# Reshaping a nanobody interface on a Lentisphaera protein

A tyrosine on one of the target's strands gives this site its character, offering a ring for packing and a hydroxyl for hydrogen bonds amid leucines and charged residues. The target is a copper amine oxidase-like N-terminal domain-containing protein from Lentisphaera, and the binder is a nanobody.

Target sequence: MRKNILIFALLSALSFSCINTPANLKNEEGQYVARNGKVIVHLDKQATDLFYPSLKYLADDLGAQITYSSKTKLAMQGKLDKGYEVSIELEQKLKSVCEVRVYSSRHKKPNDILSNQVISELLPLLQ

Starting nanobody: QVQLVESGGGLVQTGDSLRLSCAASGRTDGIQAMGWFRQAPGKERELVAAIRRDGDFTYYADFAKGRFTISRDNAKNMLYLRMSSLKPEDTAVYYCAARRGTIAEFRPEDVDYWGQGTQVTVSS

All structures here are modelled, and every effect is computed from the modelled interface rather than measured. Numbering runs sequentially along each chain, without an antibody scheme. Each mutant is built on and compared with the running best, initially the starting nanobody.

## CDR3 against the target's strands

The first mutant is R99S+I103Y. Binder R99 forms a salt bridge with target D81, while I103 nestles against target L80, Y84 and L114. The pair is predicted to be severely damaging. No reliable bound arrangement emerges, so there are no contacts to show which replacement is responsible.

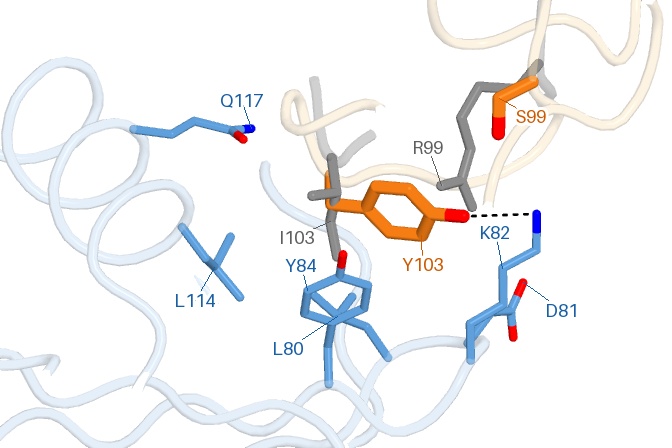
R99S+I103Y is shown near target L80, D81, Y84 and L114, with old side chains gray, new ones orange and target residues blue. Each close-up shows one of several predicted models, with close polar atoms joined by dashes; the text goes by what most predictions agree on, which may be fewer bonds.

D110K reverses the charge of a binder residue that touches target K82 and pairs with target R106. This is predicted to diminish binding sharply, and the nanobody's placement becomes uncertain. A lysine facing these basic residues probably turns attraction into repulsion.

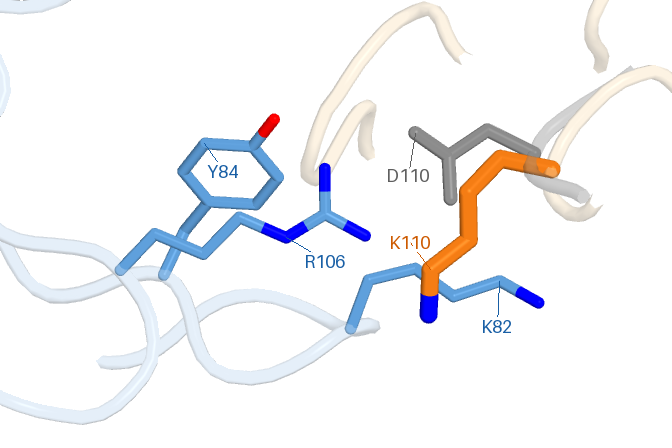
D110K is laid onto the earlier design's pose, beside target K82, Y84 and R106.

R99W+I103L again alters the binder's salt bridge to target D81 and its packing against L80, Y84 and L114. The result is computed to be highly unfavorable, with no dependable docking. Leucine looks like the milder replacement, but its effect cannot be separated from the tryptophan's.

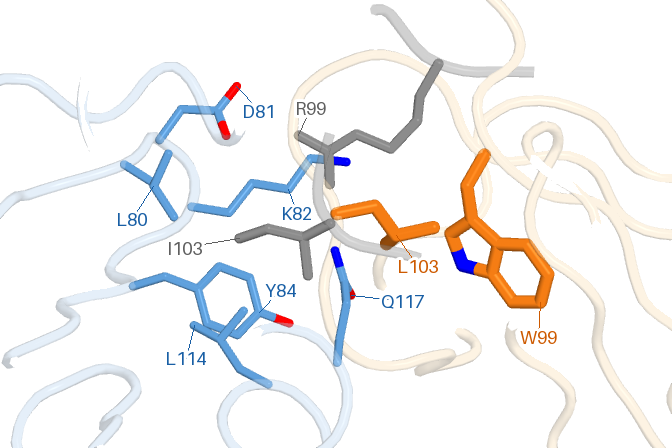
R99W+I103L appears with target L80, D81, Y84 and L114.

## CDR2 and the middle of CDR3

In F57S+A104H, both old residues meet Q117 on a target helix: F57 of CDR2 by packing, and A104 of CDR3 by a backbone hydrogen bond. The mutant is predicted to be tolerated, and the running best stays. H104 keeps the backbone bond and adds hydrogen bonding and packing with Q117, but binder positions 52, 57 and 59 lose their contacts. Gains in CDR3 may offset losses in CDR2.

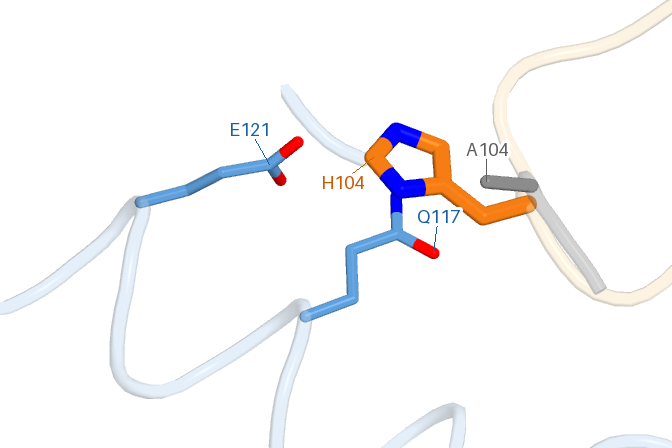
A104H is drawn with target Q117 and E121.

D54S+F106Q changes a CDR2 residue and a CDR3 residue, neither in consistent contact with the target. It is predicted to be advantageous and becomes the running best. The new residues make no lasting contact either, although binder E105 trades its backbone hydrogen bond to target Y84 for a side-chain one. The contacts do not clearly explain the gain.

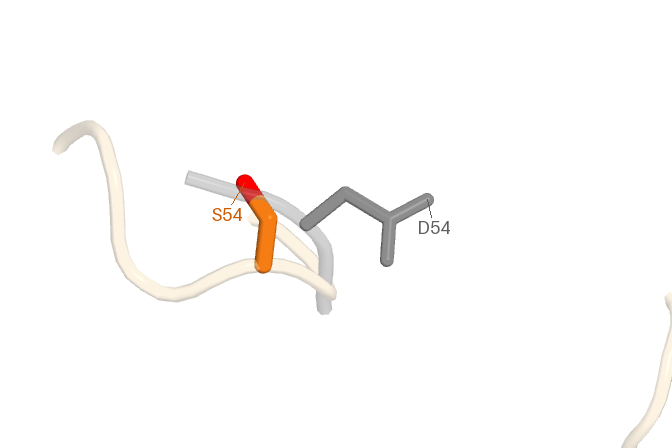
D54S is shown with no target residue close enough to draw.

Next comes T102R+I103F. Binder T102 rests on target L62 and bonds to its backbone, while its own backbone bonds to target Q117; I103 lies against L80, Y84 and L114. The pair is predicted to boost binding and is carried forward.

R102 now reaches the backbone of target D60, keeping the L62 packing and the Q117 bond. F103 retains the isoleucine's partners and adds target K82. Meanwhile, binder Q106 takes over from E105 at target Y84, N111 and I113. An arginine plausibly suits the acidic stretch around D60, and a phenyl ring the hydrophobic patch, but neither can be credited alone.

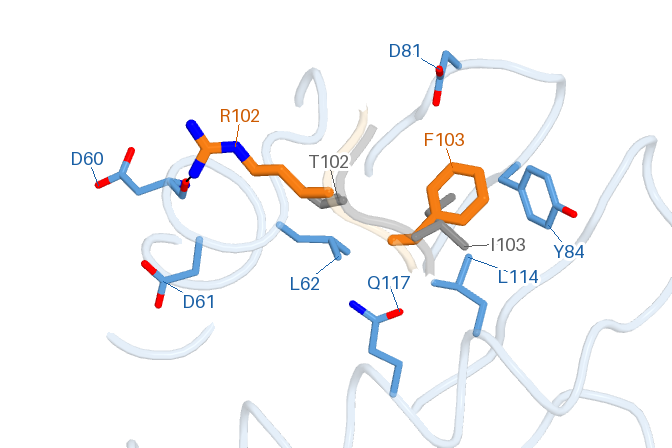
T102R+I103F is shown among target D60, L62, Y84, L114 and Q117.

R52S+G101S+E105P replaces binder R52, which leans on target Q117 and forms a salt bridge with E121, along with two CDR3 residues that currently lack stable contacts. The combination is computed to be favorable, so all three join the running best. S52 only grazes its old partners, P105 stays out of contact, and S101 hydrogen bonds to target D81. That bond, or a loop stiffened by proline, could account for the gain.

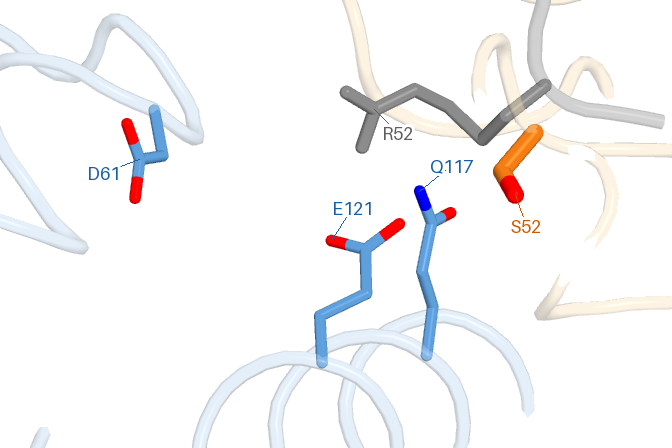
R52S appears beside target D61, Q117 and E121.

F103P+A104H exchanges the ring lying against target L80, D81, Y84 and L114, together with the alanine whose backbone bonds to Q117. It is predicted to be very harmful. P103 still touches the hydrophobic residues and H104 touches Q117, but binder positions 102 and 104 both lose their backbone bonds to Q117. Since H104 kept its bond in an earlier mutant, this combination may distort the loop.

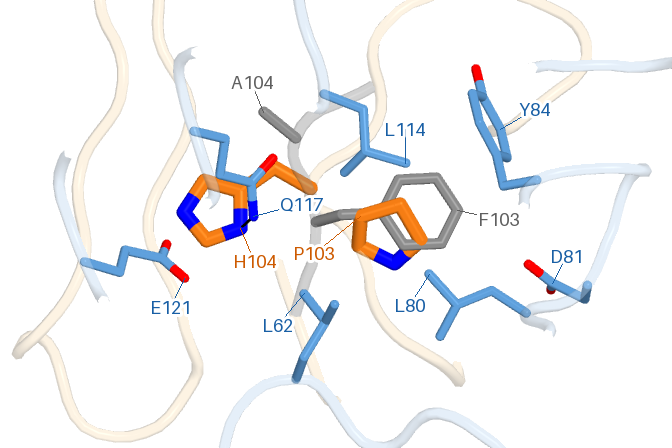
F103P+A104H is drawn with target L80, Y84, L114 and Q117.

## Polar positions around the hydrophobic patch

S52R+R107L restores arginine where binder S52 skims target Q117 and E121, and removes binder R107, which presses against the like-charged target R106. Binding is predicted to diminish. R52 regains its salt bridge with E121, L107 keeps the packing, and binder E109 pairs with target R106. These attractive-looking contacts leave the loss unexplained, a reminder that salt bridges alone are a poor guide.

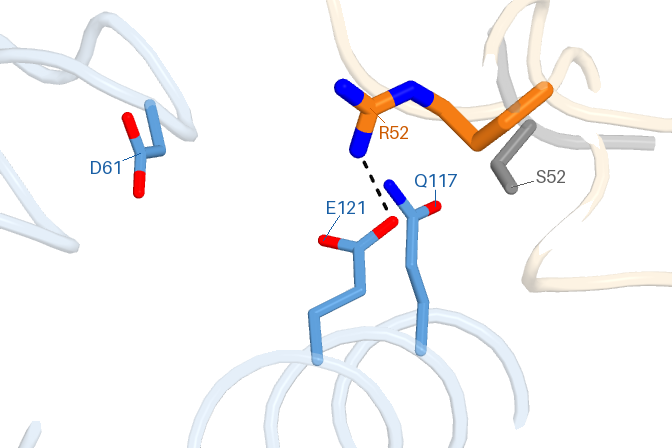
S52R is shown with target D61, Q117 and E121.

A104L+Q106E changes the alanine bonded to target Q117 and the glutamine that bonds to target N111 while resting on Y84 and I113. This mutant is computed to be strongly unfavorable and cannot be placed with confidence. Crowding at 104 or a poorly solvated charge at 106 could be the cause.

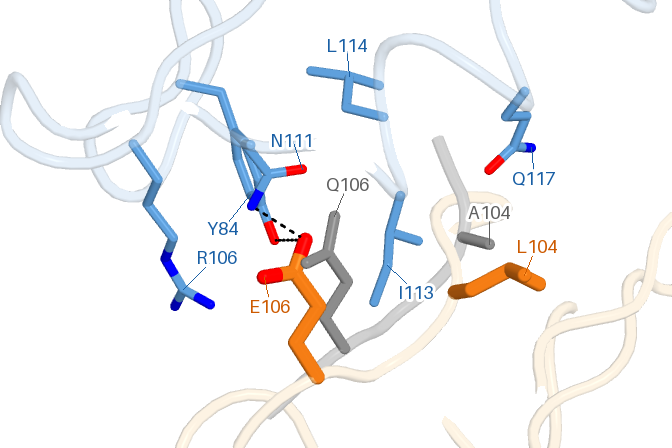
A104L+Q106E appears among target Y84, N111, I113 and Q117.

R99S, now on its own, removes the binder arginine paired with target D81. It is predicted to be helpful and enters the running best. S99 has no persistent contact, and binder E109 loses a backbone bond to target K82, so the contacts offer no direct explanation. With S101 already engaging D81, the arginine may have cost more to desolvate and immobilize than it returned.

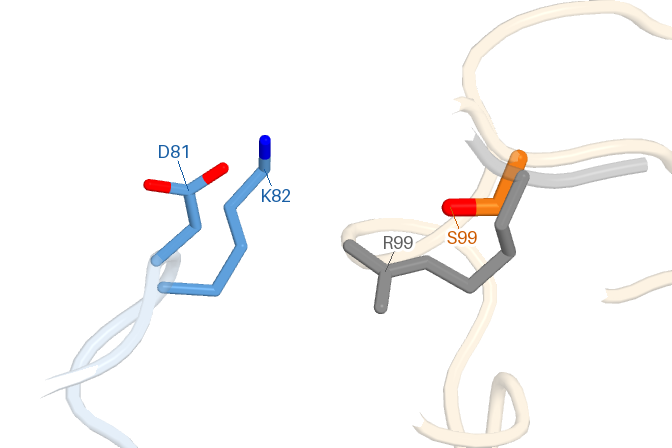
R99S is drawn next to target D81 and K82.

R107Q neutralizes the binder arginine lying against target R106. The replacement is predicted to be harmless, but brings no gain and is not kept. Q107 maintains the packing, which suggests that the neighboring positive charges cost little.

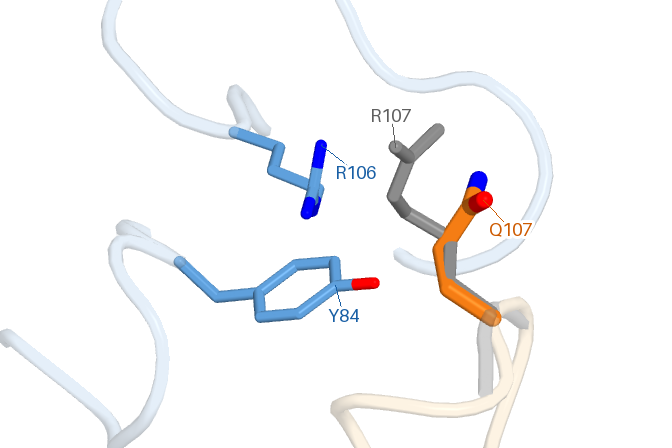
R107Q is shown near target Y84 and R106.

## The CDR3 segment facing L62 and Y84

In R102G+Q106M, the old arginine bonds to the backbones of target D60 and D61 and contacts L62 and Q117; the old glutamine meets Y84, N111 and I113. The pair is predicted to diminish binding greatly. G102 retains only the backbone bond to Q117, M106 disengages, and binder S101 loses its bond to target D81. New contacts along the target helix apparently cannot compensate, though either replacement could drive the loss.

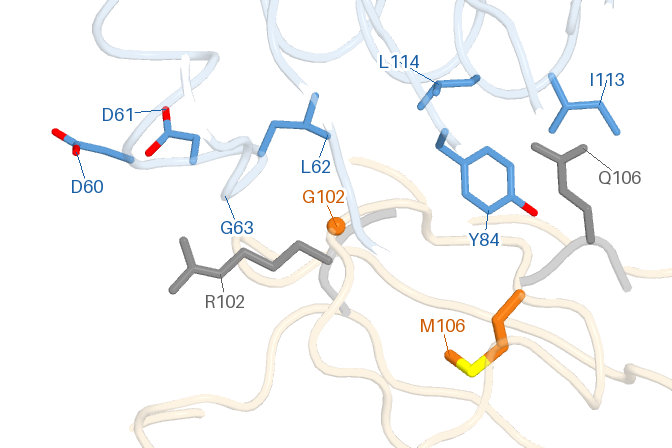
R102G+Q106M appears with target D60, D61, L62, Y84 and I113.

F103P+R107I replaces the ring now touching target L80, D81 and Y84, plus the arginine beside target R106. It is predicted to be tolerated, leaving the running best unchanged. P103 sits against target L80 and L114, and I107 against R106. Binder R102 loses its bond to target D60, but the backbone bonds to Q117 survive. That may explain the contrast with F103P+A104H, although the backgrounds also differ at position 99.

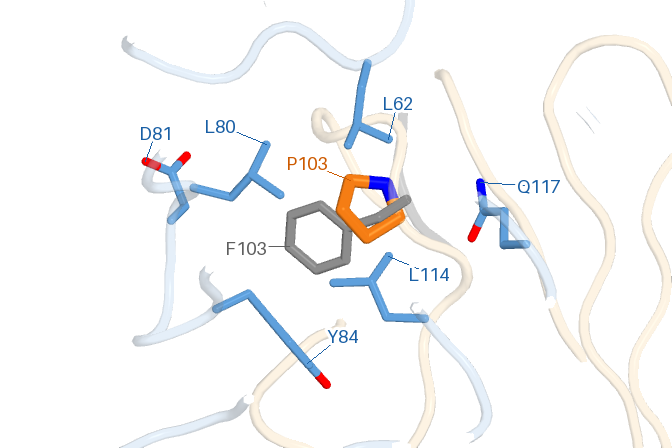
F103P is drawn among target L80, D81, Y84 and L114.

F57I+F103Y+Q106F alters binder F57, which lies on target N116 and Q117; F103, on L80, D81 and Y84; and Q106, at Y84, N111 and I113. The trio is predicted to be highly damaging, and no trustworthy complex results. Both mutants carrying Y103 fare badly, hinting that its hydroxyl is poorly accommodated, but neither isolates it.

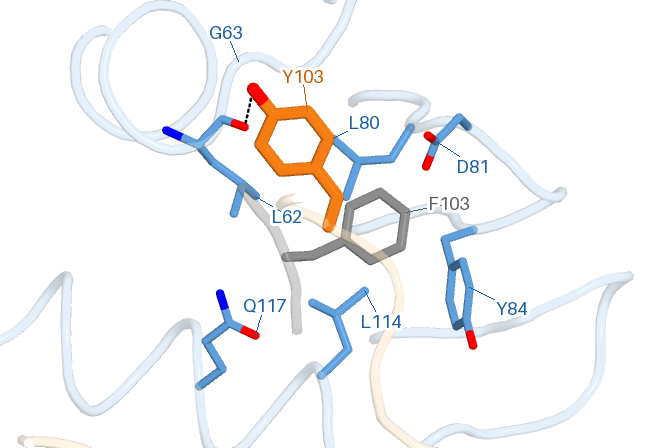
F103Y is shown with target L62, L80, D81, Y84 and L114.

## The whole interface

The overall best carries R52S+D54S+R99S+G101S+T102R+I103F+E105P+F106Q and is computed to be far more favorable than the start, with a confidently modelled interface.

Final nanobody: QVQLVESGGGLVQTGDSLRLSCAASGRTDGIQAMGWFRQAPGKERELVAAISRSGDFTYYADFAKGRFTISRDNAKNMLYLRMSSLKPEDTAVYYCAASRSRFAPQRPEDVDYWGQGTQVTVSS

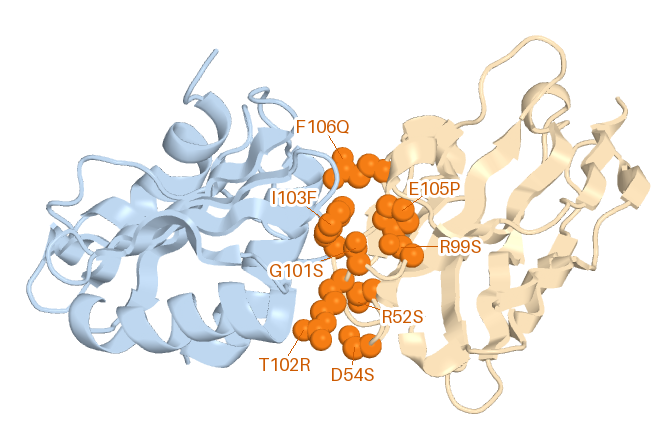
The whole final complex has the target in pale blue and the binder in pale orange, with side chains that differ from the start as orange spheres.

The predictions favor an interface carried by CDR3. That means a small hydrogen-bonding residue at 101 for target D81, arginine at 102 for the D60 and D61 backbones, and a nonpolar side chain such as phenylalanine at 103 for L80 and Y84. They also favor a loop shape that preserves the backbone bonds from 102 and 104 to target Q117, a neutral amide at 106 for target N111, and aspartate at 110, which ends up bonded to Y84. Binder F57 and Y59 add aromatic packing on the target helix, position 107 appears permissive, and the salt bridges from 52 and 99 look dispensable.

The clearest thing to avoid is lysine at binder position 110. On the weaker evidence of combined replacements, the predictions also disfavor tyrosine at 103, glycine at 102, giving up the glutamine at 106, and pairing P103 with H104.